Interviewer: The site on this recombinase domain-containing protein from Paludibaculum mixes strand edges, which need hydrogen-bond partners, with greasy and charged side chains. How can a 66-residue minibinder satisfy them all?

The target is: MGKSERVREVLTGPLTPGELDRRAAEGWHPVAVEWERLVDPAADWRPPVQEVPYGLRVAADNKHLEEHPEEVEIMLGILEGIVEDRPMSRIADELNRRGFRMRTDEAWTQSGVFELLPRLIDFSPRLFKREEWIERRRKLRHAAV

The starting binder is: GDKRVEIFSEEVKRDGGTRTLTVYLMVYDPDDPLSFEILANATVTLPADADRAARLVITWVRDDDD

The predicted pose of the binder on its target:
């Protein structure tokens, strides 16, 4: 049976693809990532943590992301409302009436809708295959500012 | 563009003053919205306000041929 080496490393800065490549070339692969409570608040770097991108979910293989059908439907509803110049509070009310909720299980609010606009801009090429959607993208960018 | 390596979370449960998250180390191409690959993950329970008060620890493994 072969031997295994294990090393735990506290990150003091962002992990880069180049660093991953260097470690892989030496035979290392990551098997766990853990958050540990800081005892010393003077430690300056804290990892940025983001939610799984809206519209996506972890697939059953636990290795990839796939489209989240309900969240894609919510994104389409918001996009339609913005294109039709609906107020964001009305868009939120319409989502709530359809029984949709935010990931926190709270009712949609206009601030919740507003916070999704940058994500809609990034994901819109996936949702539309027609060139004429360029104007919809511009409206999303303006509404997000 | 160039690939990115980032940490993503998914909230599994929120219970009073705590929340339980699954944390994912992912690599992805920012130009391809479905390119995400999960390299490692862990589930952790934290105080509800503690998501920025933690350090990140990665466990690396290397197998030798004997």
């Amino acid at each position: 049976m072969g031997k295994s080496e294990r090393v735990r490393e506290v990150l003091t800065g962002p992990l880069t693809p180049g660093e991953l490549d260097r470690r892989a070339a030496e035979g290392w692969h990551p098997v766990a990532v853990e958050w540990e409570r800081l005892v010393d608040p003077a430690a300056d770097w804290r990892p940025p943590v983001q939610e799984v991108p809206y519209g996506l979910r972890v697939a059953a293989d636990n290795k990839h992301l796939e489209e989240h059908p309900e969240e894609v439907e919510i994104m389409l509803g918001i996009l339609e409302g913005i294109v039709e110049d609906r107020p964001m509070s009305r868009i939120a009310d319409e989502l709530n009436r359809r029984g949709f909720r935010m990931r926190t299980d709270e009712a949609w609010t206009q601030s919740g809708v507003f916070e999704l606009l940058p994500r809609l801009i990034d994901f819109s090429p996936r949702l539309f295959k027609r060139e004429e959607w360029i104007e919809r993208r511009r409206k999303l960018r303006h509404a997000a500012v | 563009g160039d690939k990115r390596v980032e940490i993503f979370s998914e909230e599994v449960k929120r219970d009073g003053g705590t929340r339980t998250l699954t944390v994912y180390l992912m690599v992805y191409d920012p130009d391809d919205p479905l390119s995400f690959e999960i390299l490692a993950n862990a589930t952790v329970t934290l105080p509800a306000d503690a998501d920025r008060a933690a350090r990140l620890v990665i466990t690396w493994v290397r197998d030798d041929d004997d």

Designer: It pairs its first, third and fourth strands with the target's backbone and packs side chains around them. All structures and outcomes here are computed predictions, untested by experiment. Each trial changes the parent, the best binder so far.

Interviewer: What does V5I/F8L/E10A/R52Y do?

Designer: It scores far below the parent, with no reliable pose. Binder F8 lay against target Q50 through P53, and leucine may cover that stretch poorly, though the other changes could contribute.

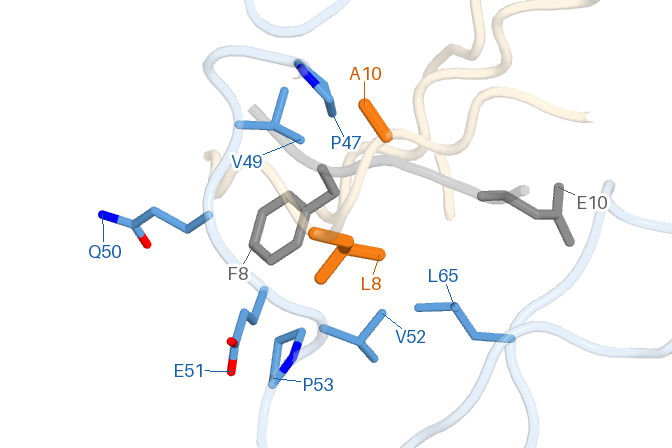
F8L and E10A near target Q50, V52 and P53, with old side chains gray, new ones orange and target residues blue. Each close-up shows one of several predicted models, with close polar atoms joined by dashes; the text goes by what most predictions agree on, which may be fewer bonds.

Interviewer: And V5Y/S9P/I58Q/D63T?

Designer: Predicted affinity falls sharply, and placement becomes uncertain. Binder S9 paired with the backbone of target Q50 and V52, and proline lacks the amide hydrogen such pairing uses. Glutamine also puts a polar group where binder I58 touched target L11.

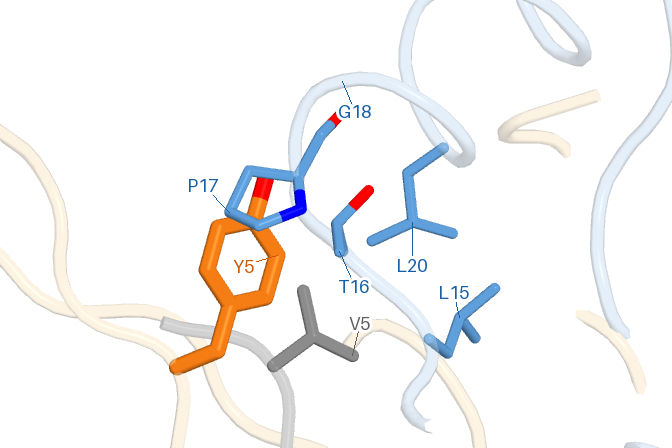
V5Y laid onto the parent's pose, near target L15, P17 and L20.

Interviewer: How about L21F/A40E/A54M/D66W?

Designer: Predicted affinity is much lower, without a trustworthy complex. Binder A40 sat against target P30, V31 and A32, a nonpolar patch that probably suits neither glutamate's size nor its charge.

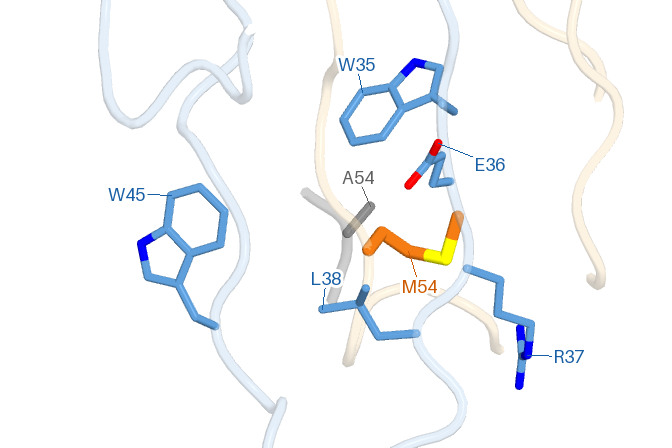
A54M near target W35, E36 and L38.

Interviewer: What happens with K3R/N41R/T59V/V61E?

Designer: Predicted affinity rises, making this the parent. Binder R3 gains a salt bridge to target D21, and binder E61 one to target R6. Binder R41 reaches target N62, while binder V59 keeps its backbone pairing and adds packing against target R6, A32 and E34. Any of these could help.

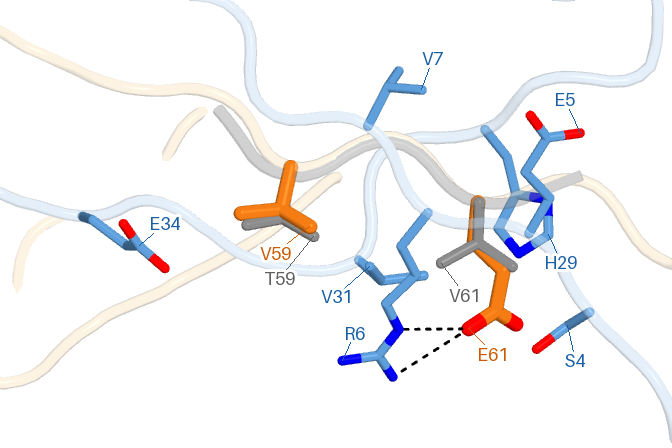
V61E and T59V near target R6, H29, V31 and E34.

Interviewer: Next, F8Y/E37N/D51P/L56F?

Designer: That scores well below the parent. Proline removes binder D51's salt bridge to target R46, and binder F56 trades packing on target L11 for V49. Those losses may outweigh a new hydrogen bond from binder N37 to target H64.

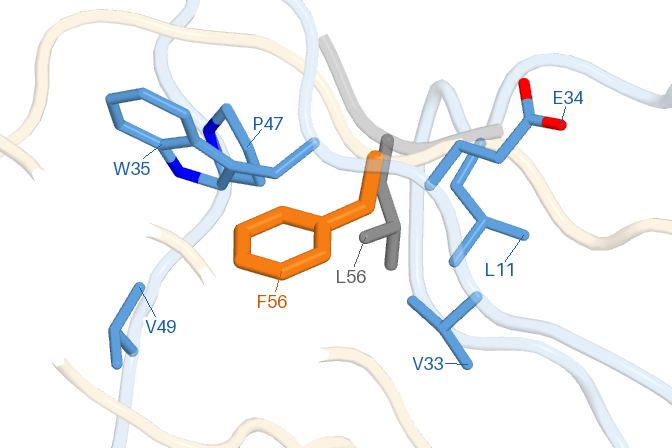
L56F among target L11, V33, W35 and V49.

Interviewer: And F8I/E10A/D49S/W60F?

Designer: Predicted affinity falls steeply, and no pose is convincing. Binder W60 nestled among target L20, R23, W28 and P30 and hydrogen-bonded to target E9. Phenylalanine is smaller and has no ring NH to donate, a plausible cost alongside losing binder F8.

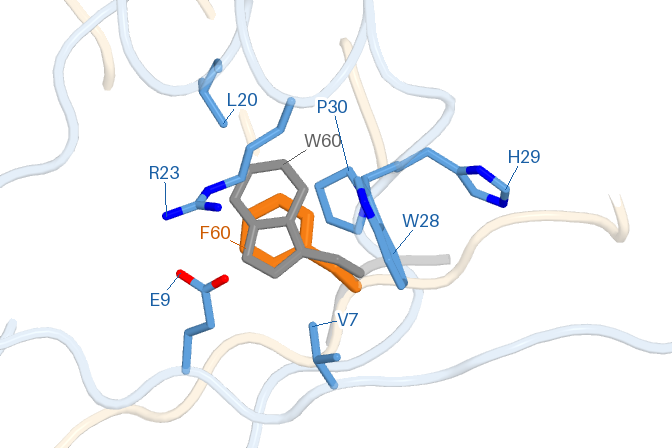
W60F near target E9, L20, W28 and P30.

Interviewer: What about F36Y/A42G/A53D/E61R?

Designer: It scores above the parent and replaces it. Binder D53 forms a salt bridge with target R46, and binder Y36 keeps the old ring's contacts with target P53, L56 and L65. Beside the new glycine, binder R41 pairs with target V33's backbone. These gains apparently offset binder R61 facing target R6 with like charge, so the earlier bridge there looks dispensable.

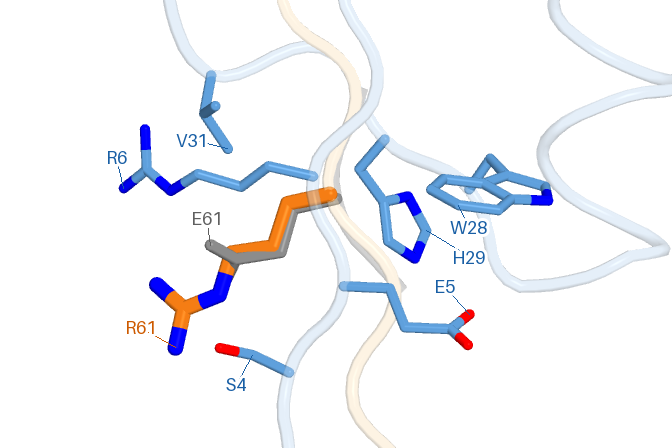
E61R near target S4, R6 and V31.

Interviewer: Then F8W/P33F/D63N?

Designer: Predicted affinity is lower. Binder W8 additionally reaches target L65, but binder Y36 loses target P53, perhaps displaced by the bigger ring. Binder F33 also gives up the proline's contact with target F123.

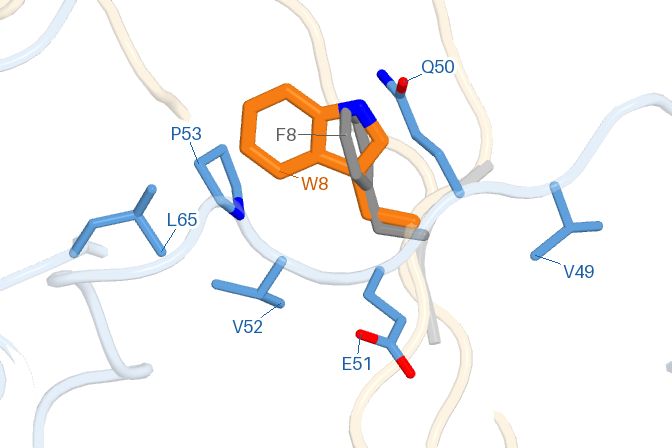
F8W near target V52, P53 and L65.

Interviewer: How does M26Q/Y36R/I38Y/L46S fare?

Designer: It scores far below the parent and cannot be placed reliably. Binder M26 and Y36 covered target L65, and binder I38 touched target V58. Polar or charged replacements probably match this greasy surface badly.

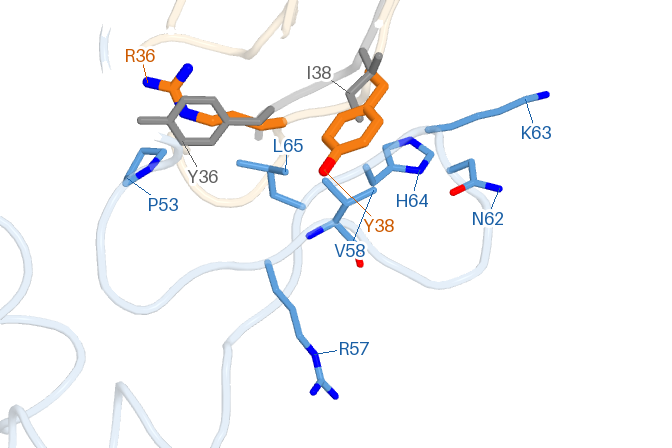
I38Y and Y36R laid onto the parent's pose, near target P53, V58 and L65.

Interviewer: And F8M/L25Q/R61S/R62K?

Designer: Predicted affinity falls a long way. Binder M8 packs only on target P53, and binder Q25 loses the leucine's contacts with target L15 and P30. Binder K62 lacks arginine's salt bridge to target E5, and binder R3's bridge to target D21 disappears too. The cost may be cumulative.

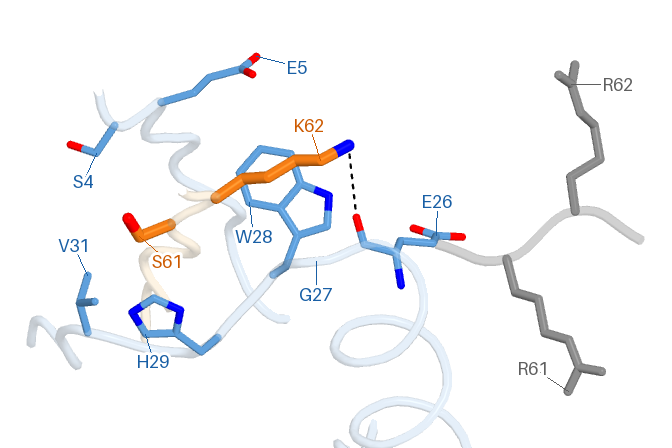
R61S and R62K near target E5, W28 and V31, with the old binder laid onto the new pose.

Interviewer: What of R4F/S9N/I38E/I58K?

Designer: Predicted affinity is far lower, with no dependable pose. Binder I38 and I58 rested on target V58 and L11, respectively. Burying charges there would mean stripping off their water, a likely penalty.

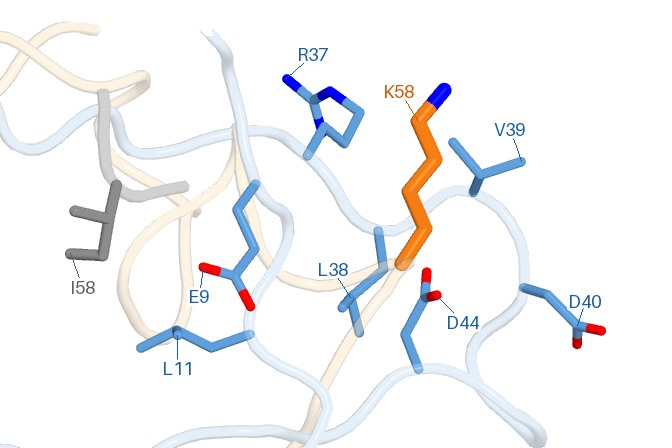
I58K laid onto the parent's pose, near target E9 and L11.

Interviewer: And I7F/R52L/D63S?

Designer: Predicted affinity is higher, so this becomes the parent. Binder I7 packed only on target V49; phenylalanine also reaches target L11, V33 and P47, retaining the backbone bond to target Q50. Filling that hydrophobic pocket is the likeliest explanation, since binder L52 and S63 hardly engage the target, but no variant isolates it.

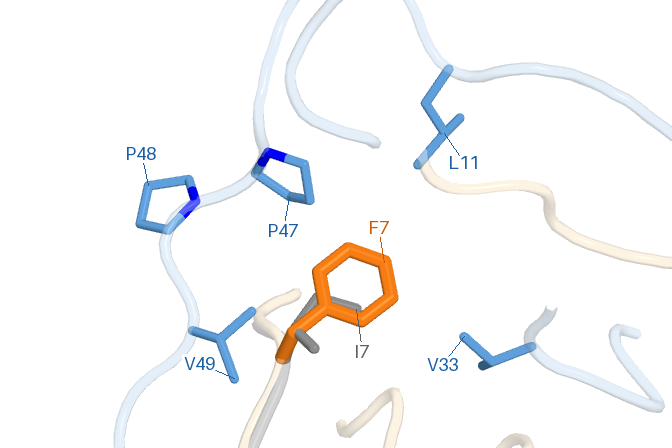
I7F among target L11, V33, P47 and V49.

Interviewer: What follows from R3L/A54L/W60Q/S63H?

Designer: It scores far below the parent, its position unresolved. Leucine cannot keep binder R3's salt bridge to target D21, and glutamine lacks the broad ring that binder W60 set against target W28 and P30.

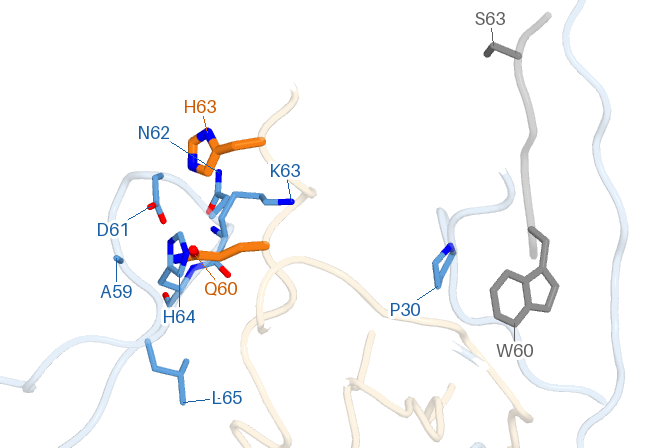
W60Q and S63H laid onto the parent's pose, with target P30, N62 and K63.

Interviewer: How about R3E/F7Y/F8L/L56N?

Designer: Predicted affinity falls heavily, leaving no credible pose. Binder E3 would bring like charge toward target D21, and binder Y7 a hydroxyl into the nonpolar pocket. Asparagine also replaces binder L56, which packed on target W35 and P47. Each is a possible culprit.

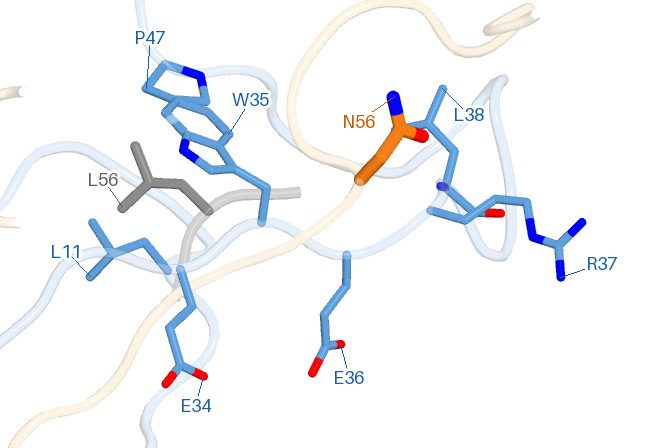
L56N laid onto the parent's pose, near target L11, W35 and P47.

Interviewer: And Y36D/E37S/W60H?

Designer: Predicted affinity is much lower. Binder H60 still hydrogen-bonds to target E9 but loses packing on target L15, L20, R23 and P30, suggesting that the bond alone is insufficient. Binder D36 also abandons the tyrosine's packing on target P53, L56 and L65.

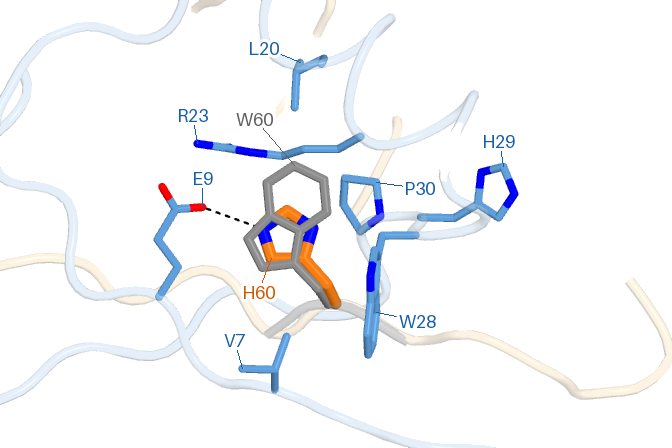
W60H near target E9, L20, W28 and P30.

Interviewer: What does R41H/L52I/A54Q/R61A do?

Designer: It scores about level with the parent, which stays. Binder H41 loses target N62, while binder I52 picks up target W35 and V49. Binder A61 removes the like charge near target R6 and still pairs with target H29. Gains and losses may cancel.

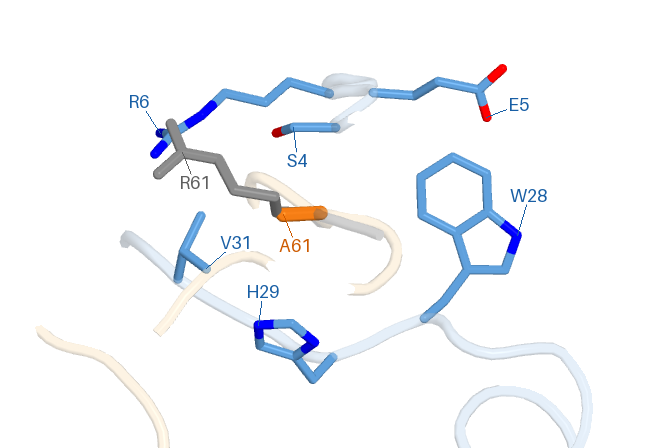
R61A near target R6, H29 and V31.

Interviewer: Which design is best overall?

Designer: The one carrying K3R/I7F/F36Y/N41R/A42G/R52L/A53D/T59V/V61R/D63S. It scores far above the start, with a confidently predicted interface.

Its sequence is: GDRRVEFFSEEVKRDGGTRTLTVYLMVYDPDDPLSYEILARGTVTLPADADLDARLVIVWRRSDDD

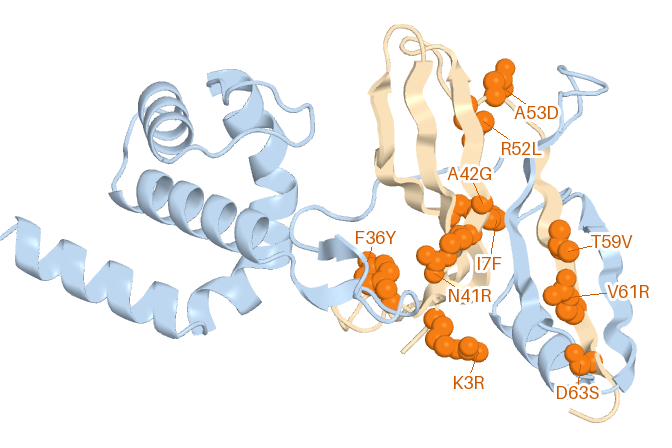
The final complex, with the target pale blue, the binder pale orange and side chains that differ from the start as orange spheres.

Interviewer: So what does this target want?

Designer: The predictions favor backbone pairing through binder positions 7, 9, 38, 41 and 55 to 62, backed by hydrophobic packing. On the binder, that means phenylalanine at 7 for the pocket by target L11, phenylalanine at 8 and an aromatic at 36 against target P53, and tryptophan at 60 beside target W28. Binder 25, 38, 56, 58 and 59 suit aliphatic side chains, and 40 a small one.

The favored binder charges are R3, D53 and R62, facing target D21, R46 and E5, while binder 61 appears tolerant. The predictions argue against proline in a paired strand, polar groups on greasy patches, and replacing binder F8 or W60. Because changes came in groups, each single-position preference remains an inference.